Researcher: The target is adenylate kinase from Hydrogenovibrio crunogenus: MKFILLGAPGAGKGTQAQFLTKEFNIPQISTGDMLRAAIKAQTPMGKMAKEFMDAGKLVTDEIIIGLVKDRIAEPDCANGFLLDGFPRTVPQADALKAAGVEIDAVIEIDVPDSEIVNRMAGRRVHPASGRTYHITYNPPKVDDKDNETGDDLIQREDDKAEVVLDRLKVYHEQTAPLIGYYKAEAEKNDQLKYIQVDGTQPIDTVEKSILSALK

The starting design is a 93-residue minibinder: GEEEFYRKRLGMSKKNFEKEYEVQSKNMKAYLKAGLSSEQIIEAMEKQAKEYSVFFGTMLMDILLILANSKDKELKKLAREILKGLGINVDDD

Predicted structure:
């Protein structure tokens, strides 16, 4: 099973990615992980990326697409894969298709913007450990203190409501074209399903909804 | 053009990328104030990037490359340490 996972920041994609990767015995593929792994392994695409970065240049879409193609050809992708955060634009989706990468399902996790803001703005993090809390849904025992160390918690800049709202605007600008693109592809190709699930539901319910829609 | 590059590659305007740059710069300074090492900082930022799928790990690397030439000496030093640890040589002028 070959998946593309769509969802606004904070929609719960990480949870559903873990579920799908375990359920289907497939790896989750992220461009950041691919880039670092390719550089470490000194692959042809990793060497190209390193040359750009050593020169202080940004890595190009051509290099990113090449990394994706190399990654999905690895043996652990024999049962398929899950793409998270890629493609992000219609040109990237076209490039993925042109590269011969077949997709079985595009899964959109739908959460209202107001719920995403509530999830992110209430989050607190213990920097040294990465432990997370939520002032409403999972509060620390003592306000603004890590339960294990007593150290101060912080609110990340990108968890502040104004930043979350800006990111949601970008997501909706990017995603509207991709939603239309993949819905049209699913109408033309019986092998491709477009699936929308309600990300506000309990985790078990969301998982069952995804599996039911795949049948 | 420069604006076309951001929109085609990142799906966002140059202005929106600059907002992300400022947000991550502030996060990096907060982590330094909390006493985290460069290794701990990149690990924390990578976990965040995975949660925010709009913000790819490649965008984080893009920001680090820009910070490696920043006028902010503290962030410049940190970015160069992180890049060196990842096998990237951004040599001094």
């Amino acid at each position: 099973m070959k998946f593309i996972l769509l969802g606004a920041p904070g929609a719960g994609k990480g949870t559903q990615a873990q579920f799908l990767t375990k359920e289907f015995n497939i790896p989750q593929i992220s461009t950041g992980d691919m880039l670092r792994a390719a550089i470490k392994a000194q692959t042809p695409m990793g060497k190209m990326a390193k040359e750009f970065m050593d020169a202080g240049k940004l890595v190009t879409d051509e290099i990113i697409i090449g990394l994706v193609k190399d990654r999905i050809a690895e043996p652990d992708c024999a049962n398929g894969f899950l793409l998270d955060g890629f493609p992000r634009t219609v040109p990237q989706a076209d490039a993925l298709k042109a590269a011969g990468v077949e997709i079985d399902a595009v899964i959109e996790i739908d959460v209202p913007d107001s719920e995403i803001v509530n999830r992110m703005a209430g989050r607190r993090v213990h920097p040294a450990s990465g432990r997370t809390y939520h002032i409403t849904y999972n509060p620390p025992k003592v306000d603004d203190k890590d339960n294990e160390t007593g150290d101060d918690l912080i609110q990340r800049e990108d968890d502040k409501a104004e930043v979350v709202l800006d990111r949601l605007k970008v997501y909706h600008e990017q995603t509207a074209p991709l939603i239309g693109y993949y819905k049209a592809e699913a109408e033309k190709n019986d092998q491709l399903k477009y699936i929308q699930v309600d990300g506000t539901q309990p985790i078990d319910t969301v998982e069952k909804s995804i599996l039911s829609a795949l049948k | 053009g420069e604006e076309e590059f951001y929109r085609k590659r990142l799906g966002m305007s140059k202005k929106n990328f600059e907002k992300e740059y400022e947000v991550q710069s502030k996060n990096m300074k907060a982590y330094l104030k909390a006493g985290l090492s460069s290794e701990q900082i990149i690990e924390a930022m990578e976990k965040q990037a995975k949660e925010y799928s709009v913000f790819f790990g490649t965008m984080l690397m893009d920001i680090l490359l820009i910070l490696a030439n920043s006028k902010d000496k503290e962030l410049k030093k940190l970015a160069r340490e992180i890049l060196k640890g990842l096998g990237i040589n951004v040599d001094d002028d």

Where does it sit?

Modeller: It spans hydrophobic target residues such as Ile39, Met53 and Leu58, the basic Arg36, Arg88 and Arg167, and the acidic Glu157 and Asp158. All structures and outcomes here are computed, not measured.

Researcher: Is changing the binder's glutamate 20 to lysine and phenylalanine 56 to tyrosine favourable for binding?

Modeller: It is predicted to be very unfavourable. Glu20, in helix 2, forms a salt bridge with target Arg167, and loop residue Phe56 grazes target Arg88. The mutant cannot be placed reliably. Charge repulsion may contribute, but the two changes cannot be separated.

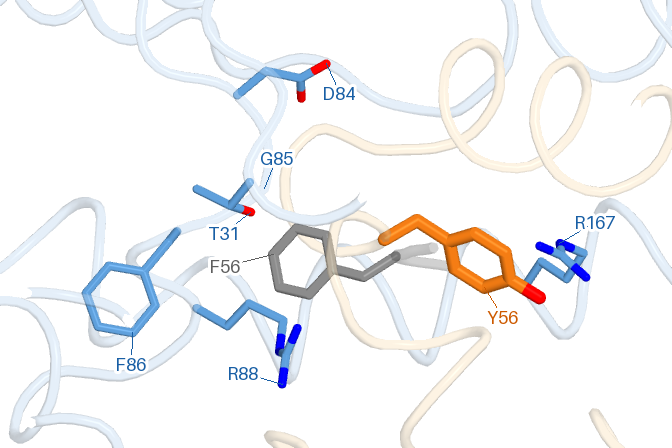
Phenylalanine 56 to tyrosine, old side chain gray and new orange, with target residues including Gly85 and Arg88 in blue. These views use one predicted model apiece and draw its polar contacts as dashes; a bond that most other predictions lack is treated as absent in the text.

Researcher: Does tyrosine 52 to glutamate tighten binding?

Modeller: No, predicted binding is essentially unchanged. This loop tyrosine lies against target Pro9, Met120 and Arg167 and makes hydrogen bonds nearby. Glutamate instead forms salt bridges with target Arg123 and Arg156, which may compensate. The starting design stays.

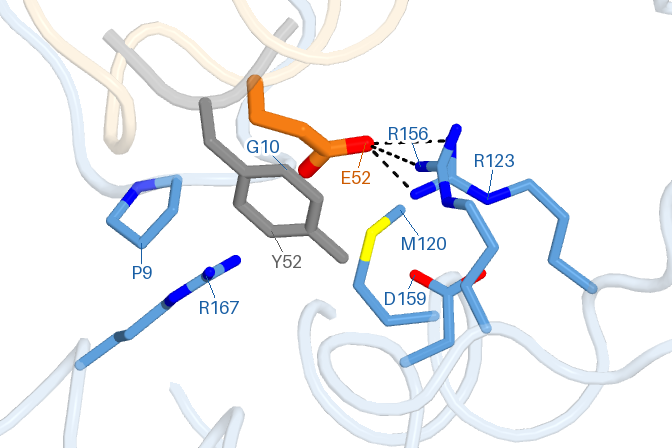
Tyrosine 52 to glutamate, with target Pro9, Met120, Arg123 and Arg156.

Researcher: Does isoleucine 88 to tryptophan do anything?

Modeller: Yes, it weakens predicted binding. The larger loop residue keeps target Ile39 but trades target Met53 for Lys50, and binder Asn89 loses its backbone hydrogen bond to target Asp54. The ring may be too bulky here.

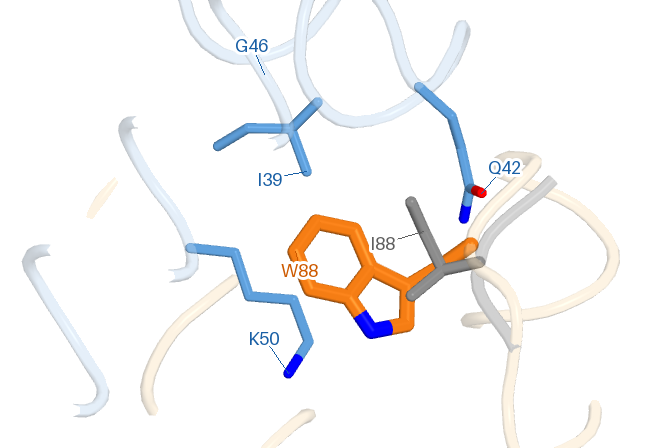
Isoleucine 88 to tryptophan, the old binder overlaid on the new pose, with target Ile39 and Lys50.

Researcher: What effect is expected from leucine 10 to glutamine?

Modeller: None. This helix 1 residue's backbone hydrogen bond moves from target Arg88 to Gln174, apparently an even exchange. Leucine stays.

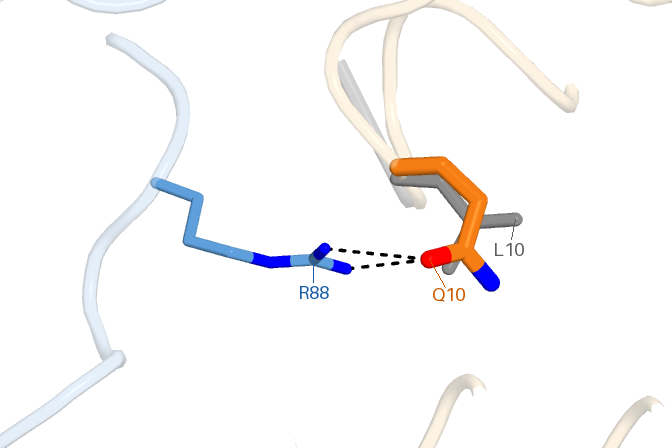
Leucine 10 to glutamine, with target Arg88.

Researcher: Is aspartate 62 to isoleucine favourable or unfavourable?

Modeller: Strongly unfavourable in the prediction. Aspartate, in helix 4, rests against target Leu58, while the mutant has no dependable bound arrangement. That contact does not explain the loss, since isoleucine would ordinarily suit a leucine neighbour.

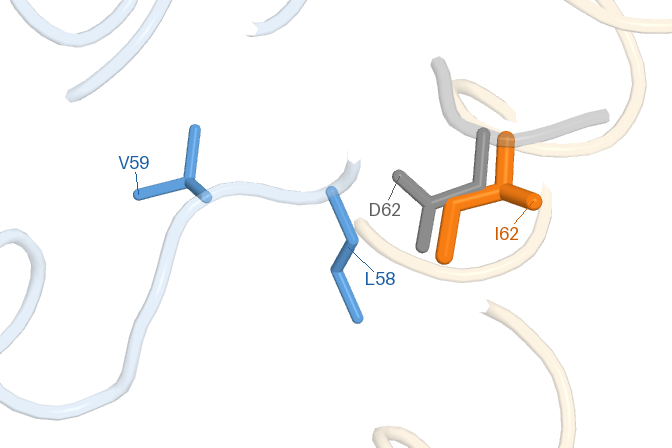
Aspartate 62 to isoleucine, with target Leu58 and Val59.

Researcher: Does arginine 9 to alanine, with tyrosine 31 to glutamine, give tighter binding?

Modeller: No, modelled binding is far weaker. Arg9 hydrogen-bonds to the backbone of target Val59, and Tyr31 lies against target Pro127. The mutant's placement is uncertain, and losing either side chain could be responsible.

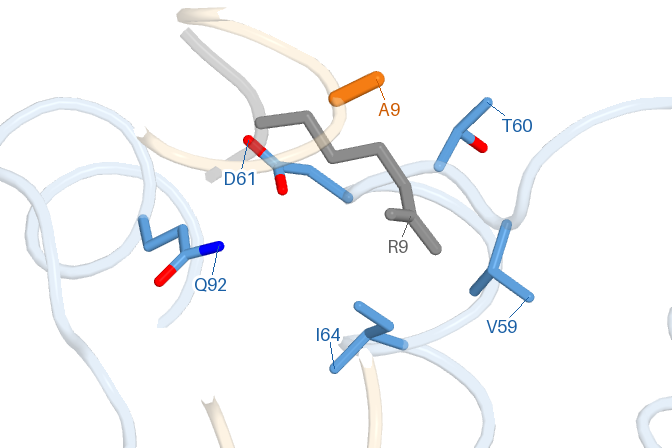
Arginine 9 to alanine, with target Val59, Asp61 and Gln92.

Researcher: Do valine 23 to tyrosine, glycine 57 to histidine and aspartate 62 to tryptophan together affect binding?

Modeller: Yes, they are predicted to weaken it greatly. Val23 meets target Glu157, Asp158 and Val163, Gly57 brushes target Gly32, and Asp62 meets target Leu58. No convincing complex emerges. All three residues grow, so crowding is plausible.

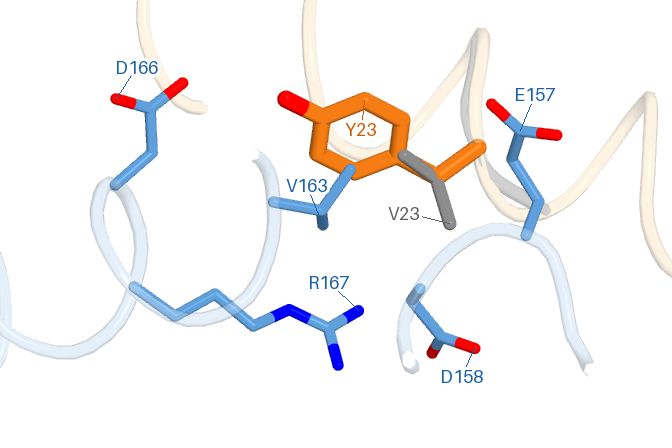
Valine 23 to tyrosine, with target Glu157, Asp158 and Val163.

Researcher: How would you sum up tyrosine 52 to aspartate with valine 54 to isoleucine?

Modeller: A predicted improvement, making this the best design so far. Val54 only skims target Arg88 and Tyr171, whereas isoleucine packs against target Arg167, and binder Ser53 gains contact with target Lys13. Asp52 gives up the tyrosine's contacts and sits near target Asp158, a like charge. The new packing may outweigh that, but neither change alone can be credited.

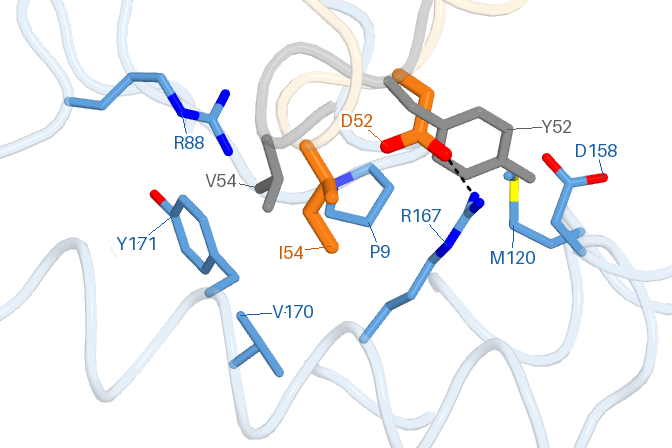
Tyrosine 52 to aspartate and valine 54 to isoleucine, with target Arg88, Asp158, Arg167 and Tyr171.

Researcher: On that design, is lysine 26 to histidine with aspartate 62 to methionine favourable?

Modeller: No, it is computed to be very unfavourable. His26 still touches target Glu157 but loses the salt bridge, while Met62 keeps target Leu58. The binder shifts, parting its Tyr31 from target Pro127 and its Lys50 from target Asp33. Either change could drive this.

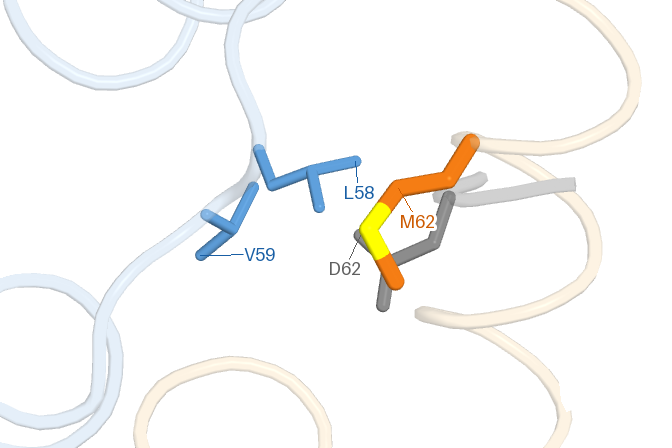
Aspartate 62 to methionine, with target Leu58 and Val59.

Researcher: Does the isoleucine 42 to phenylalanine mutant bind more tightly?

Modeller: Yes, it is predicted to, and it is carried forward. Isoleucine, in helix 3, has no lasting target contact, whereas phenylalanine reaches target Arg36. Aromatic rings pack well against arginine, which may explain the gain.

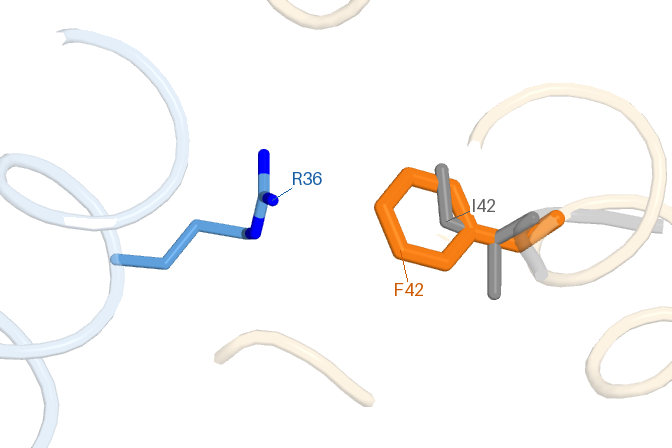
Isoleucine 42 to phenylalanine, with target Arg36.

Researcher: Does phenylalanine 56 to serine make any difference?

Modeller: Yes, it strengthens predicted binding and is kept. The ring lies against target Arg88, while serine only brushes that residue and target Gly85. Binder Asp52 gains a salt bridge with target Arg167, so a smaller side chain may let the loop settle better.

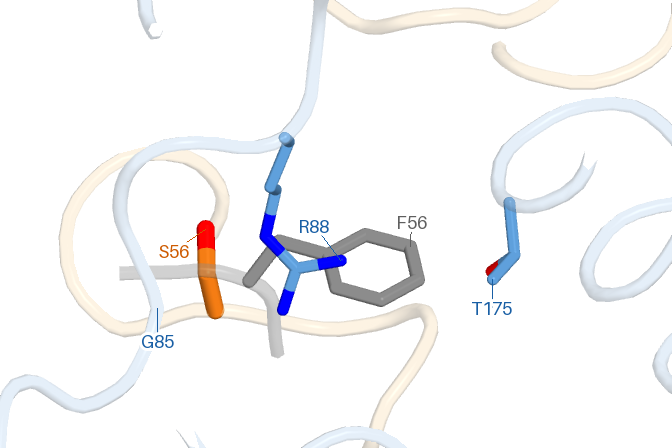
Phenylalanine 56 to serine, with target Gly85, Arg88 and Thr175.

Researcher: Briefly, what is the consequence of returning isoleucine 54 to valine?

Modeller: None is predicted, so isoleucine stays. Both touch target Arg167 and Tyr171 and make a backbone hydrogen bond to target Arg88. Valine trades target Val170 for Pro9, suggesting either branched side chain fits.

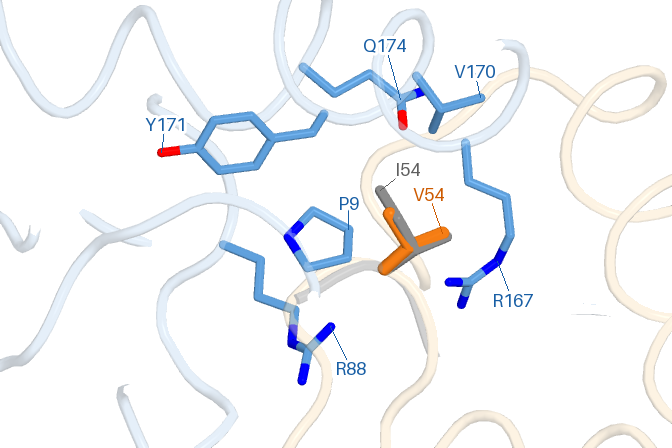
Isoleucine 54 to valine, with target Pro9, Arg167, Val170 and Tyr171.

Researcher: Is lysine 26 to isoleucine with asparagine 89 to serine favourable or unfavourable?

Modeller: Neither; it is modelled as neutral and is not kept. Ile26 retains contact with target Glu157 without the salt bridge. Ser89 preserves the hydrogen bond to target Asp54, presumably because it uses the binder's backbone.

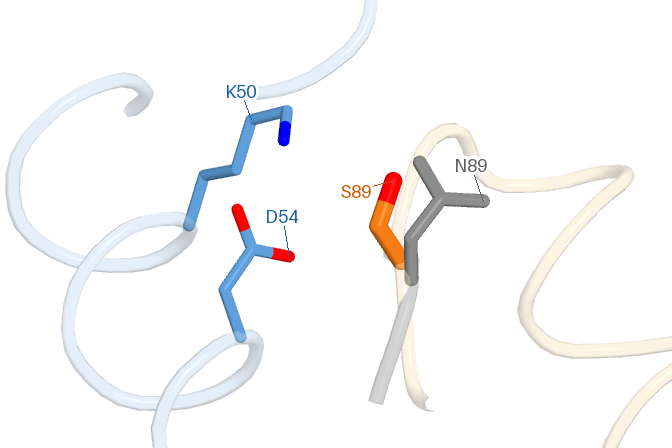
Asparagine 89 to serine, with target Lys50 and Asp54.

Researcher: Does asparagine 69 to lysine tighten binding over the best design so far?

Modeller: No, expected binding is about the same, and asparagine stays. Neither residue at this helix 4 position makes a persistent target contact.

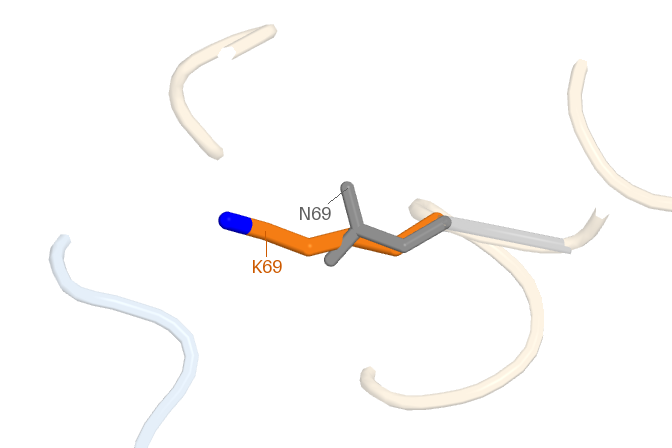
Asparagine 69 to lysine, with no target residue close enough to draw.

Researcher: Do leucine 10 to tyrosine, isoleucine 54 to valine and serine 56 to alanine do anything together?

Modeller: Yes, they strengthen computed binding, and all are kept. The backbones of Tyr10 and Ala56 gain hydrogen bonds to target Arg88, with Tyr10 retaining the one to target Gln174. Val54 again meets target Pro9, and binder Asp91 gains a backbone bond with target Asp54. Valine alone looks neutral, so the gain probably involves one or both of the other changes.

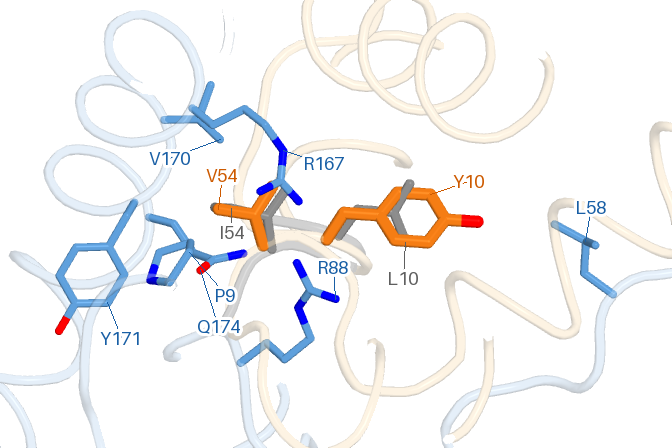
Isoleucine 54 to valine and leucine 10 to tyrosine, with target Pro9, Arg88, Tyr171 and Gln174.

Researcher: What is the prediction for methionine 59 to tyrosine?

Modeller: Decline. Both residues lie against target Arg88 from helix 4, and tyrosine adds a hydrogen bond to target Gln174. However, binder Ala56 and Asp91 lose their backbone bonds to the target, perhaps the cost of accommodating the ring.

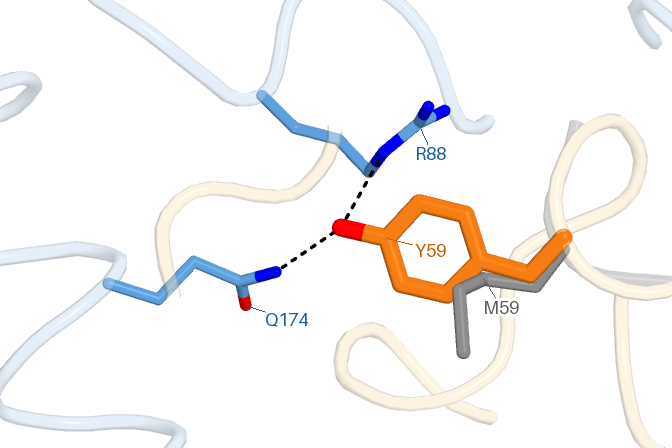
Methionine 59 to tyrosine, with target Arg88 and Gln174.

Researcher: Is glycine 11 to serine with valine 54 to aspartate favourable?

Modeller: It is predicted to be highly unfavourable. Ser11 presses against target Gln174, which glycine only grazes. Asp54 exchanges packing against target Pro9, Arg167 and Tyr171 for a salt bridge with target Lys13, and binder Tyr10 and Ser53 lose hydrogen bonds. Charge probably suits position 54 poorly, though serine may contribute.

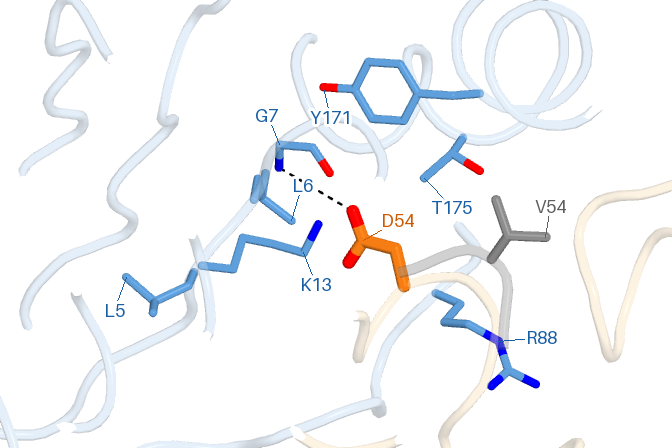
Valine 54 to aspartate, the old binder overlaid on the new pose, with target Lys13, Arg88 and Tyr171.

Researcher: Which design is best overall?

Modeller: The one carrying Tyr10, Phe42, Asp52 and Ala56, with position 54 back at valine. Its interface is confidently modelled, and it is predicted to bind far better than the start: GEEEFYRKRYGMSKKNFEKEYEVQSKNMKAYLKAGLSSEQIFEAMEKQAKEDSVFAGTMLMDILLILANSKDKELKKLAREILKGLGINVDDD

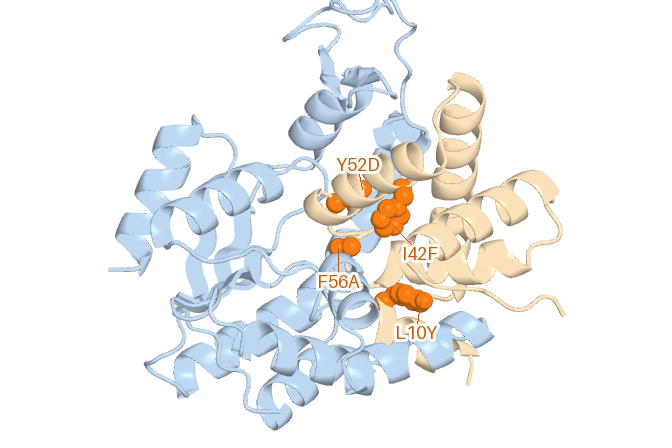
The final complex, target pale blue and binder pale orange, with side chains that differ from the start as orange spheres.

Researcher: What does this target want from a binder?

Modeller: The predictions favour compact side chains in the binder's central loop: valine or isoleucine at 54, and alanine or serine at 56, with the backbone hydrogen-bonding to target Arg88. They also favour phenylalanine at 42 against target Arg36. In the preferred model, acidic Glu20 and Asp52 pair with target Arg167, Arg9 engages target Val59 and Asp61, and hydrophobic Met61, Leu65 and Ile88 cover target Met53.

They favour keeping binder Asp62, although its contacts do not say why, and avoiding tryptophan at 88 and tyrosine at 59. Less certainly, because these changes come in combinations, they argue against lysine at 20, aspartate at 54, and removing Arg9 and Tyr31.